Tuning a nanobody against a basic surface of RelB

The surface that this nanobody covered on RelB, an addiction module antitoxin from Rickettsieae, was rich in positive charge. Arginines and a lysine projected from its loops and strands, interspersed with tyrosines, leucines and exposed backbone.

Target sequence: MEVNNVYNIIYLDKVTSRDIPKLSPPIKAMVKSAIEEKLLADPIKFGKPLRYNLKNSRSLRIGDYRVIYQIENITIQILKIGHRRDCYDYERS

Starting nanobody: QVQLVESGGGSVQAGGSLRLSCAASGSLENFIGMAWFRQAPGKGREGVAVIDSDTYYADAVKGRFTISQDNAKNTLYLQMNSLKPEDTAMYYCAAGVDDVDSIDELDPEDAQYWGQGTQVTVSS

Here is the predicted structure of the unmutated complex.
Amino acid sequence: MEVNNVYNIIYLDKVTSRDIPKLSPPIKAMVKSAIEEKLLADPIKFGKPLRYNLKNSRSLRIGDYRVIYQIENITIQILKIGHRRDCYDYERS
Amino acid sequence: QVQLVESGGGSVQAGGSLRLSCAASGSLENFIGMAWFRQAPGKGREGVAVIDSDTYYADAVKGRFTISQDNAKNTLYLQMNSLKPEDTAMYYCAAGVDDVDSIDELDPEDAQYWGQGTQVTVSS
Repeated sequence: MEVNNVYNIIYLDKVTSRDIPKLSPPIKAMVKSAIEEKLLADPIKFGKPLRYNLKNSRSLRIGDYRVIYQIENITIQILKIGHRRDCYDYERS
Repeated sequence: QVQLVESGGGSVQAGGSLRLSCAASGSLENFIGMAWFRQAPGKGREGVAVIDSDTYYADAVKGRFTISQDNAKNTLYLQMNSLKPEDTAMYYCAAGVDDVDSIDELDPEDAQYWGQGTQVTVSS
């Protein structure tokens, strides 16, 4: 049974202009699928909360890649997409 | 650039306690995760404990070791109780590790910064 999506997704401009274009086509497809199938269904269940400078943010794990996002009401705001070794310093990249 | 300096190692009899400290030259709040690793002679470096939004421990140290962090002092701690000879190793502080769901996901190659290590020797 498919879960009804109550959430909508907004991408930060830097994510669409910088982060996503850096991804290879297979990774881009995996990330898109994970966001649509996991985050829209249950962004609290599928993401792990982060601490300190990323407090109020969560991380969705996709192999070696991470989607950093926040939930405000029914909006999921995607803040960063990147490799796990680079994604937590999103102000730099 | 963050520098990490471990201290508190030494020799102790089995059943004893030690508290390791890892003093950082900058704010620990810049790191989503920090960890302690250890390396016994002839073995690889293994994860001991990690702190991110949660804490995780190697099975061998659960219930005996406690990781904690004092952000006012920019210091990471490892309280080691009920020490055993098999805990003998060089202990390393690491900063900038990934968020994990278990100790098995802790990867030393993720760490951005390492300390020099402090030796812990537990005699029977």

The structures were modeled, so every effect on binding described here is a prediction rather than a measurement. Residues are numbered sequentially along each chain, without an antibody numbering scheme.

In the starting model, the binder's CDR1 and CDR2 loops lay along the target stretch from Lys48 to Leu54, with help from framework residues. The acidic CDR3 reached the target's Arg61, Arg66, Arg84, Arg85 and Tyr88. Each variant was built from and compared with the reference, meaning the best design up to that point.

G33Y+D99E decreased predicted affinity. In the binder's CDR1, Gly33 had only grazed the target's Arg51, while Asp99 in CDR3 had rested against Leu50 and hydrogen-bonded to Tyr88. The variant could not be placed reliably on the target. Both substitutions added bulk, so either might have crowded the interface.

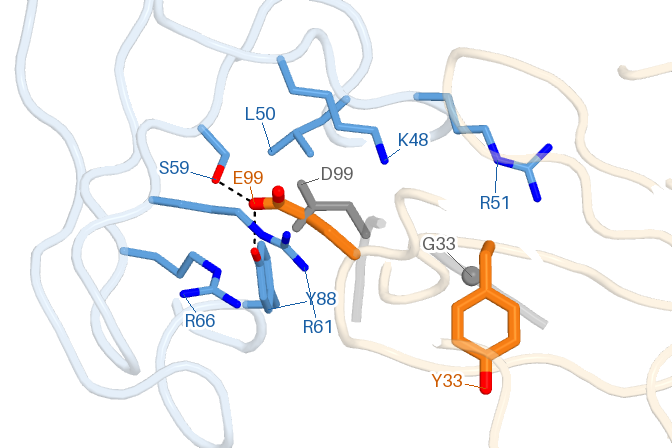
G33Y+D99E near the target's Lys48, Arg51, Arg66 and Tyr88, with old side chains gray, new ones orange and target residues blue. In every panel, a dashed line is a polar contact in that particular model; the description keeps to bonds found in a majority of the models.

With V100E, predicted binding was weaker. The binder's Val100 had hydrogen-bonded to the target's Lys48 through its backbone, which glutamate could in principle also do. No dependable pose emerged to explain the loss, but extra negative charge was evidently not enough on this basic surface.

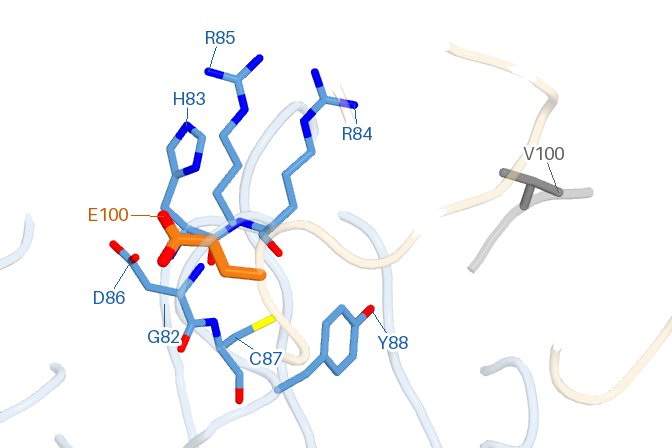
V100E laid onto the reference pose, with target residues Gly82 through Tyr88.

F31Y+D52Y gave a predicted loss. The backbone of binder Phe31 had bonded to the target's Arg51, and Asp52 in CDR2 had formed a salt bridge with Lys48. Tyrosine cannot supply that charge pairing, a plausible cost, although the complex was too uncertain to separate the substitutions.

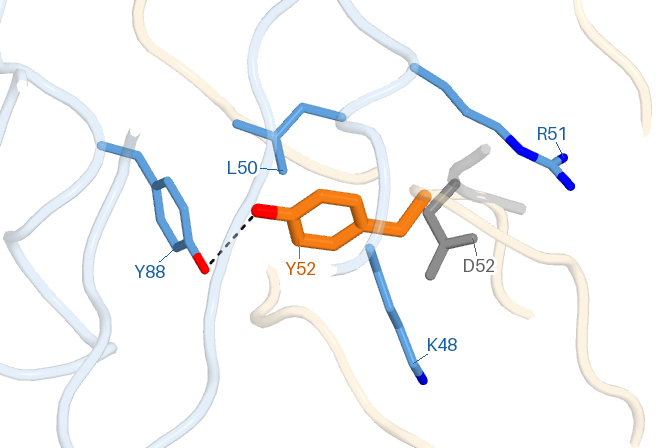
D52Y with the target's Lys48, Leu50, Arg51 and Tyr88.

E105M+D110S was predicted to impair binding. Both replaced CDR3 acids with neutral residues: Glu105 had paired with the target's Arg61, and Asp110 with Arg84 and Arg85. Losing that attraction may explain the result, though no trustworthy pose showed which mattered more.

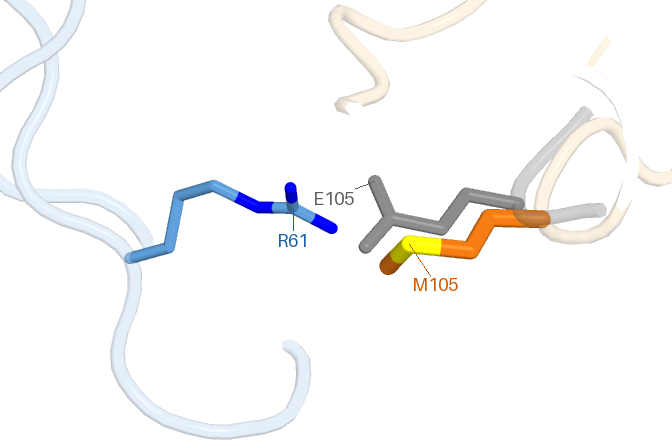
E105M superimposed on the reference pose beside the target's Arg61.

For I51G+E109D, predicted affinity fell and the binding arrangement was unresolved. The binder's Ile51 had made a backbone hydrogen bond to the target's Arg51, and Glu109 a salt bridge to Arg85. Glycine could have loosened CDR2, or the shorter aspartate could have fallen short of its partner.

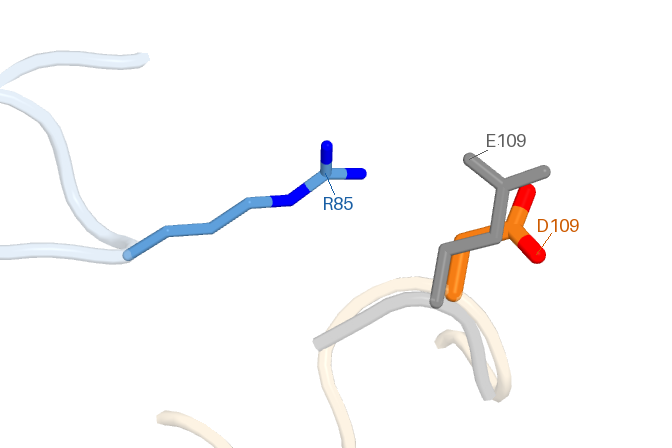
E109D placed on the reference pose beside the target's Arg85.

D107S left predicted binding about the same. The binder's Asp107 had formed salt bridges with the target's Arg84 and Arg85, whereas serine made no lasting contact. The backbone bond from binder Phe31 to Arg51 also disappeared. Asp107 thus seemed dispensable, perhaps because Asp110 served the same arginines. The starting design remained the reference.

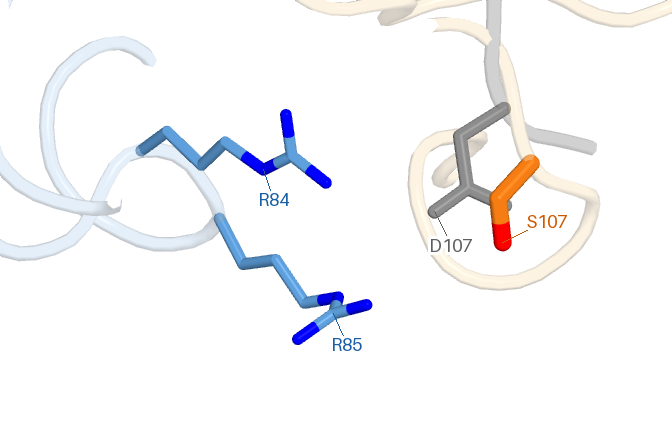
D107S with the target's Arg84 and Arg85.

M34R+D98L weakened predicted binding. Met34 in CDR1 had only brushed the target's Arg51, while Asp98 in CDR3 had paired with Arg66, leaned against Arg84 and hydrogen-bonded to Tyr88. The variant had no reliable pose. An arginine near Arg51 may have been repelled, or leucine may have fitted poorly.

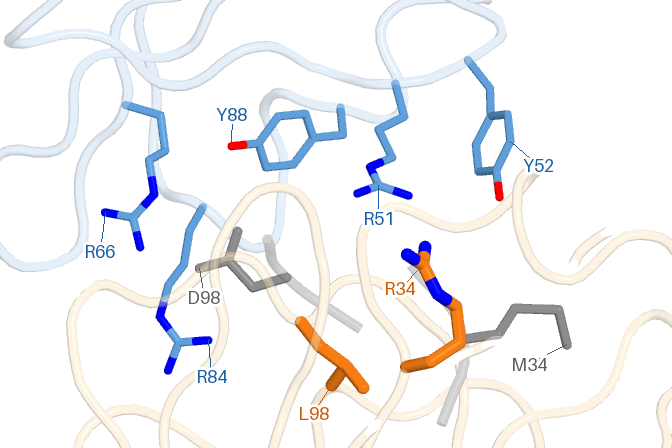
M34R+D98L with the target's Arg51, Tyr52, Arg66, Arg84 and Tyr88.

E29S+D98P increased predicted affinity. In CDR1, Ser29 lay against the target's Tyr52, as glutamate had. Pro98 gave up the salt bridge to Arg66 and the hydrogen bond to Tyr88, but nestled against Arg84 and Tyr88. Next door, binder Asp99 gained a hydrogen bond to Ser59 and a backbone bond to Arg66, while Asp107 lost its pairing with Arg84. Proline restricts the backbone and may have positioned Asp99, although neither substitution was tested alone. Both were carried forward in the new reference.

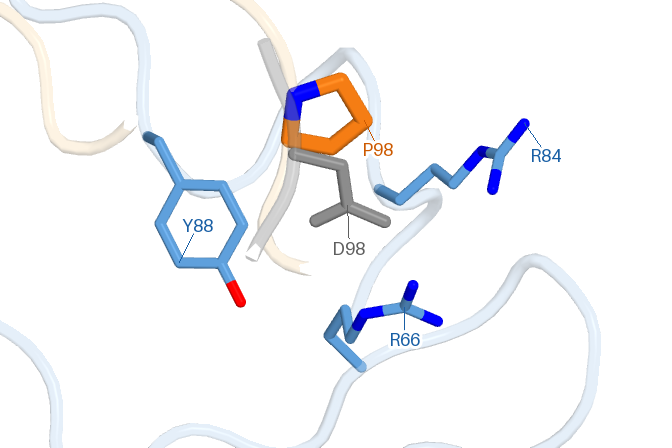
D98P with the target's Arg66, Arg84 and Tyr88.

I32D brought a predicted loss. Ile32 in CDR1 had packed against the target's Leu54 and Tyr88. Aspartate lay against Leu50 instead, kept the backbone bond to Arg51 and also bonded to that residue's backbone. Binder Ser29 and Phe31 gained contacts with Asn53 and Tyr90, respectively, but Asp99 left Leu50. The cost of placing a charge among leucines and tyrosines may have outweighed the new bonds.

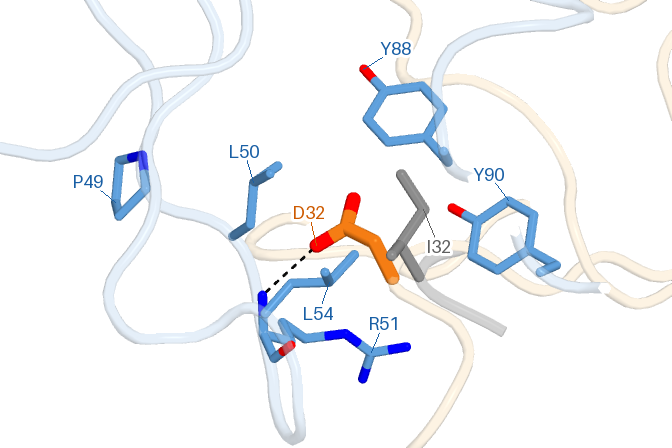
I32D with the target's Leu50, Arg51, Leu54, Tyr88 and Tyr90.

With P108E, predicted binding was stronger. Neither proline nor glutamate at this CDR3 position touched the target consistently. Elsewhere, binder Ser53 settled against Pro49, Asp101 settled against Arg61, and Asp107 had a salt bridge to Arg85 that the reference now lacked. The benefit was probably indirect, through a freer loop or longer-range attraction to the basic surface. This variant became the reference.

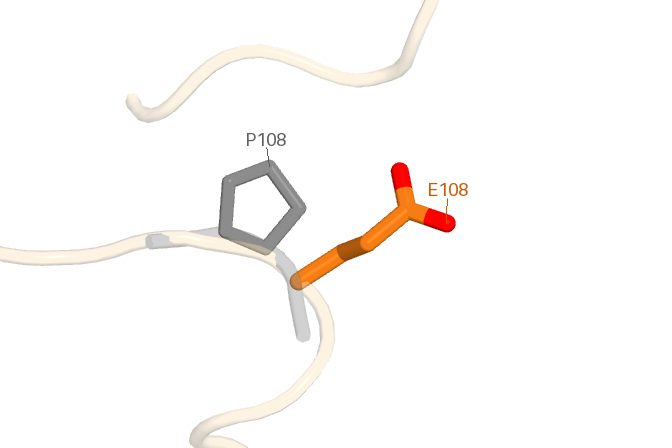
P108E, with no target residue close enough to be drawn.

I32A produced a large predicted gain. Alanine kept the backbone bond to the target's Arg51 and the contact with Tyr88, while giving up isoleucine's contacts with Leu54 and Tyr90. Binder Ser29 and Asn71 lost interactions with Tyr52, but Ser29 formed a backbone-to-backbone hydrogen bond with Asn53, and Asn30 both bonded to and rested against Asn53. A small, uncharged side chain apparently let CDR1 settle into a better position. I32A was kept in the reference.

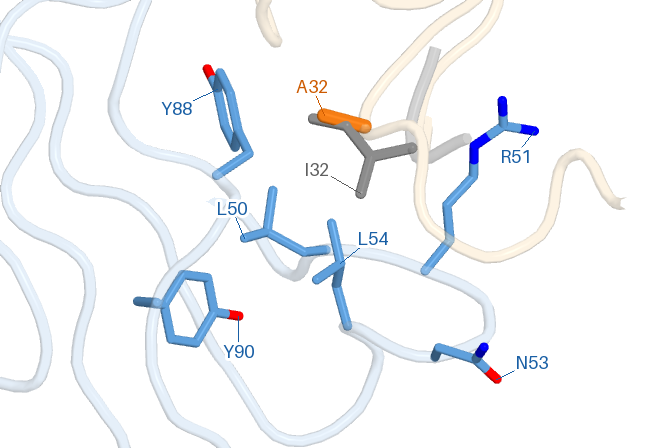
I32A with the target's Arg51, Asn53, Leu54, Tyr88 and Tyr90.

D52N+V100A sharply decreased predicted affinity. Both binder positions had engaged the target's Lys48, Asp52 by a salt bridge and Val100 through its backbone. Asparagine resembles aspartate in shape but lacks its charge, making the lost pairing a possible cause. The modeled complex was too uncertain to confirm this.

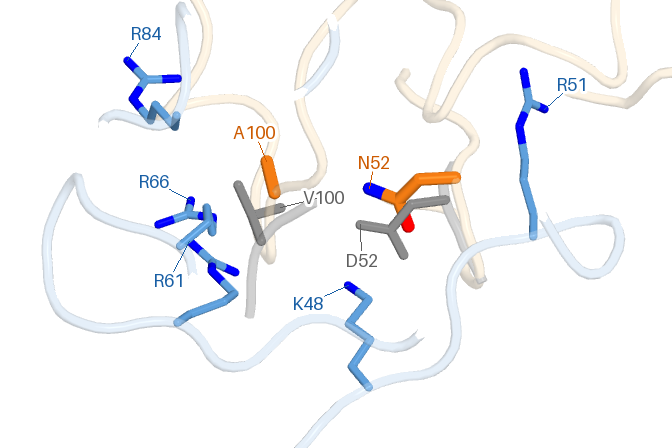
D52N+V100A with the target's Lys48, Arg51, Arg61, Arg66 and Arg84.

V100A alone was predicted to impair binding, though less severely. Alanine retained the backbone bond to the target's Lys48, and binder Asp52 and Asp54 even gained contacts with Arg51 and Lys48, respectively. The contacts did not explain the loss, although valine's branched shape may have supported the loop. The milder outcome suggested that D52N had added its own cost in the pair.

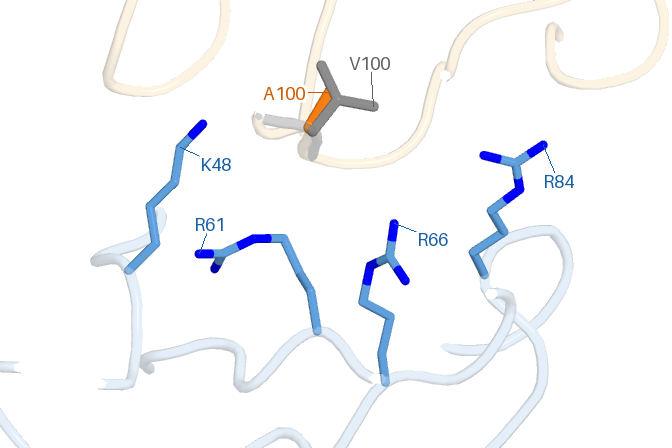
V100A with the target's Lys48, Arg61, Arg66 and Arg84.

With D99F, predicted binding was much weaker. In the reference, binder Asp99 formed salt bridges with the target's Arg61 and Arg66, hydrogen-bonded to Ser59 and Tyr88, and lay against Leu50. Its backbone also bonded to Arg66 and Tyr88. A bulky, nonpolar ring could not replace that polar side-chain network, which may be why no credible pose was found.

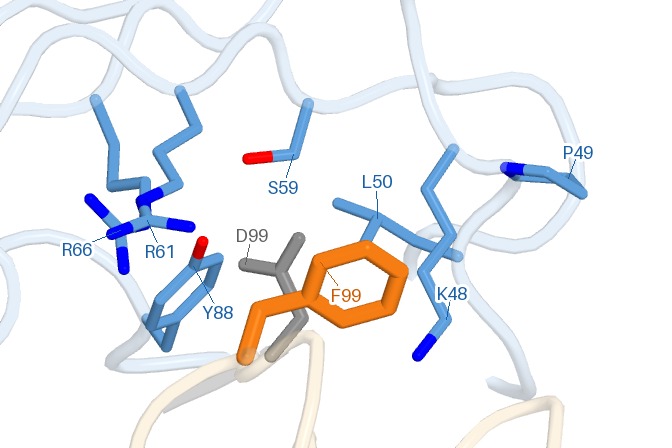
D99F with the target's Leu50, Ser59, Arg61, Arg66 and Tyr88.

A32V+D99Q gave a large predicted loss. Val32 kept alanine's contacts and added the target's Leu50, but binder Ser29 and Asn30 lost some of their hold on Asn53. Gln99 retained the bond to Ser59 and the backbone bonds, and reached Lys48 and Pro49, yet lost the salt bridges to Arg61 and Arg66. New contacts elsewhere, including binder Asp101 with Lys48 and Gln112 with Arg92, did not compensate. Added bulk at 32, lost charge at 99, or both could have been responsible.

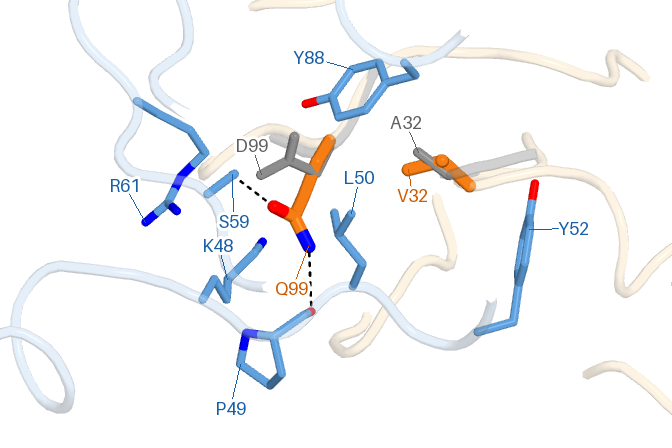
A32V+D99Q with the target's Lys48, Pro49, Leu50, Ser59, Arg61 and Tyr88.

S53E greatly reduced predicted affinity. Ser53 in CDR2 had hydrogen-bonded to the backbone of the target's Pro49. Glutamate still touched Pro49 but lost the bond. A hydroxyl can donate a hydrogen bond to a backbone carbonyl and a carboxylate cannot, which probably accounted for the decline.

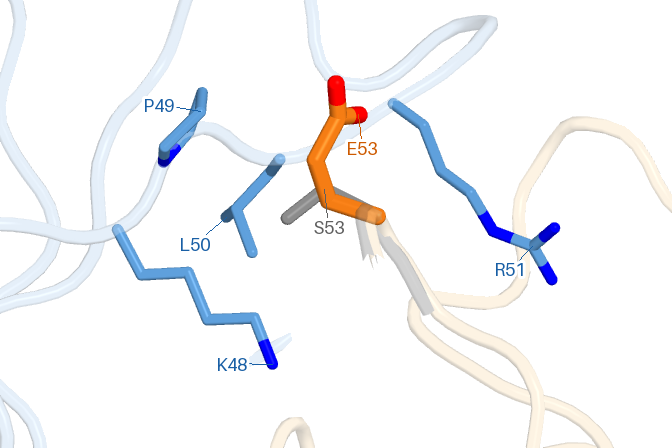
S53E with the target's Lys48, Pro49, Leu50 and Arg51.

G33V was predicted to impair binding severely, and the variant could not be positioned with confidence. Binder Gly33 had made only marginal contact with the target's Arg51. It may have mattered by leaving room or by permitting a particular backbone shape, either of which would also fit the earlier loss involving tyrosine here.

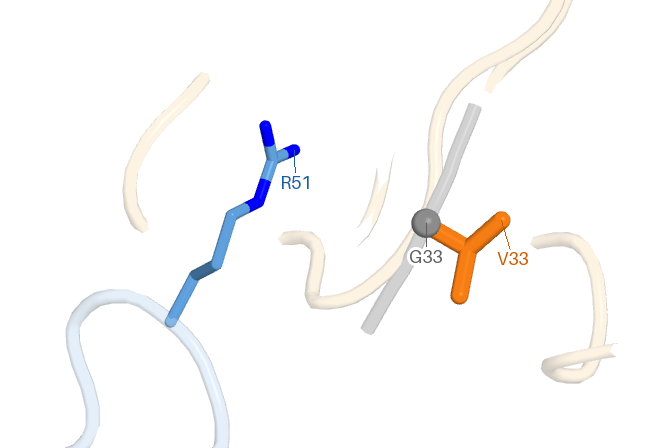
G33V beside the target's Arg51.

For D54Y+P98Q, predicted binding was far weaker. The binder's Asp54 had formed a salt bridge with the target's Lys48, and Pro98 had sat against Arg84 and Tyr88. The pair removed both a charge and a backbone constraint, and without a reliable pose their effects could not be told apart.

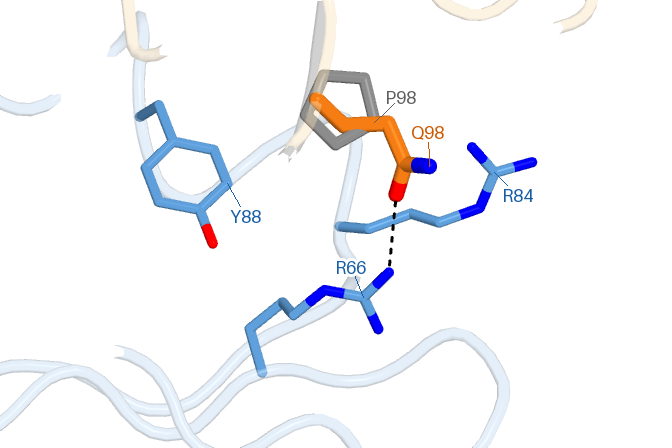
P98Q with the target's Arg66, Arg84 and Tyr88.

The best design overall carried E29S+I32A+D98P+P108E. Its interface was modeled with confidence, and its predicted binding was much stronger than that of the starting nanobody.

Final nanobody: QVQLVESGGGSVQAGGSLRLSCAASGSLSNFAGMAWFRQAPGKGREGVAVIDSDTYYADAVKGRFTISQDNAKNTLYLQMNSLKPEDTAMYYCAAGVPDVDSIDELDEEDAQYWGQGTQVTVSS

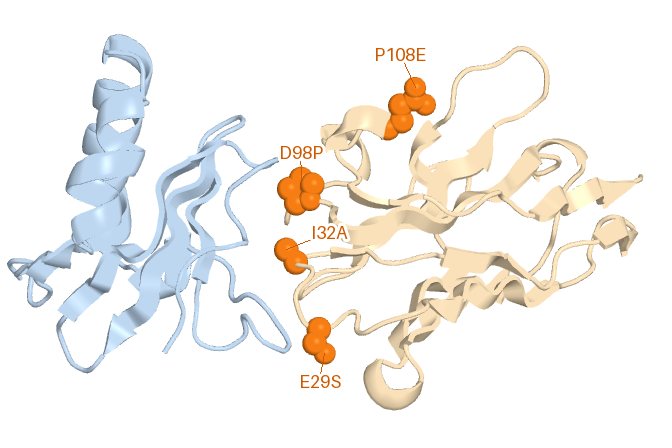
The final complex, with the target pale blue, the binder pale orange and the side chains that differ from the start as orange spheres.

For this target, the predictions favored acids in specific places. The binder's Asp99 sat at the center, engaging the target's Ser59, Arg61, Arg66 and Tyr88, with Asp101 also pairing with Arg61. Asp52 and Asp54 met Lys48, and Asp110 met Arg84 and Arg85, although these binder positions were only changed in pairs. Asp107 appeared replaceable in the starting design, and Glu108 improved predicted binding without steady contact.

Around those charges, the predictions favored compact side chains: alanine at binder position 32 against the target's Tyr88, glycine at 33 beside Arg51, and serine at 53 bonding to the Pro49 backbone. Valine was preferred at 100. Ser29 and Pro98, introduced together, ended up against Asn53 and against Arg84 and Tyr88, respectively. The models argued against enlarging position 33, replacing Asp99, removing the acids facing Lys48, or putting an acid at 32, 53 or 100, however positive the surrounding surface looked.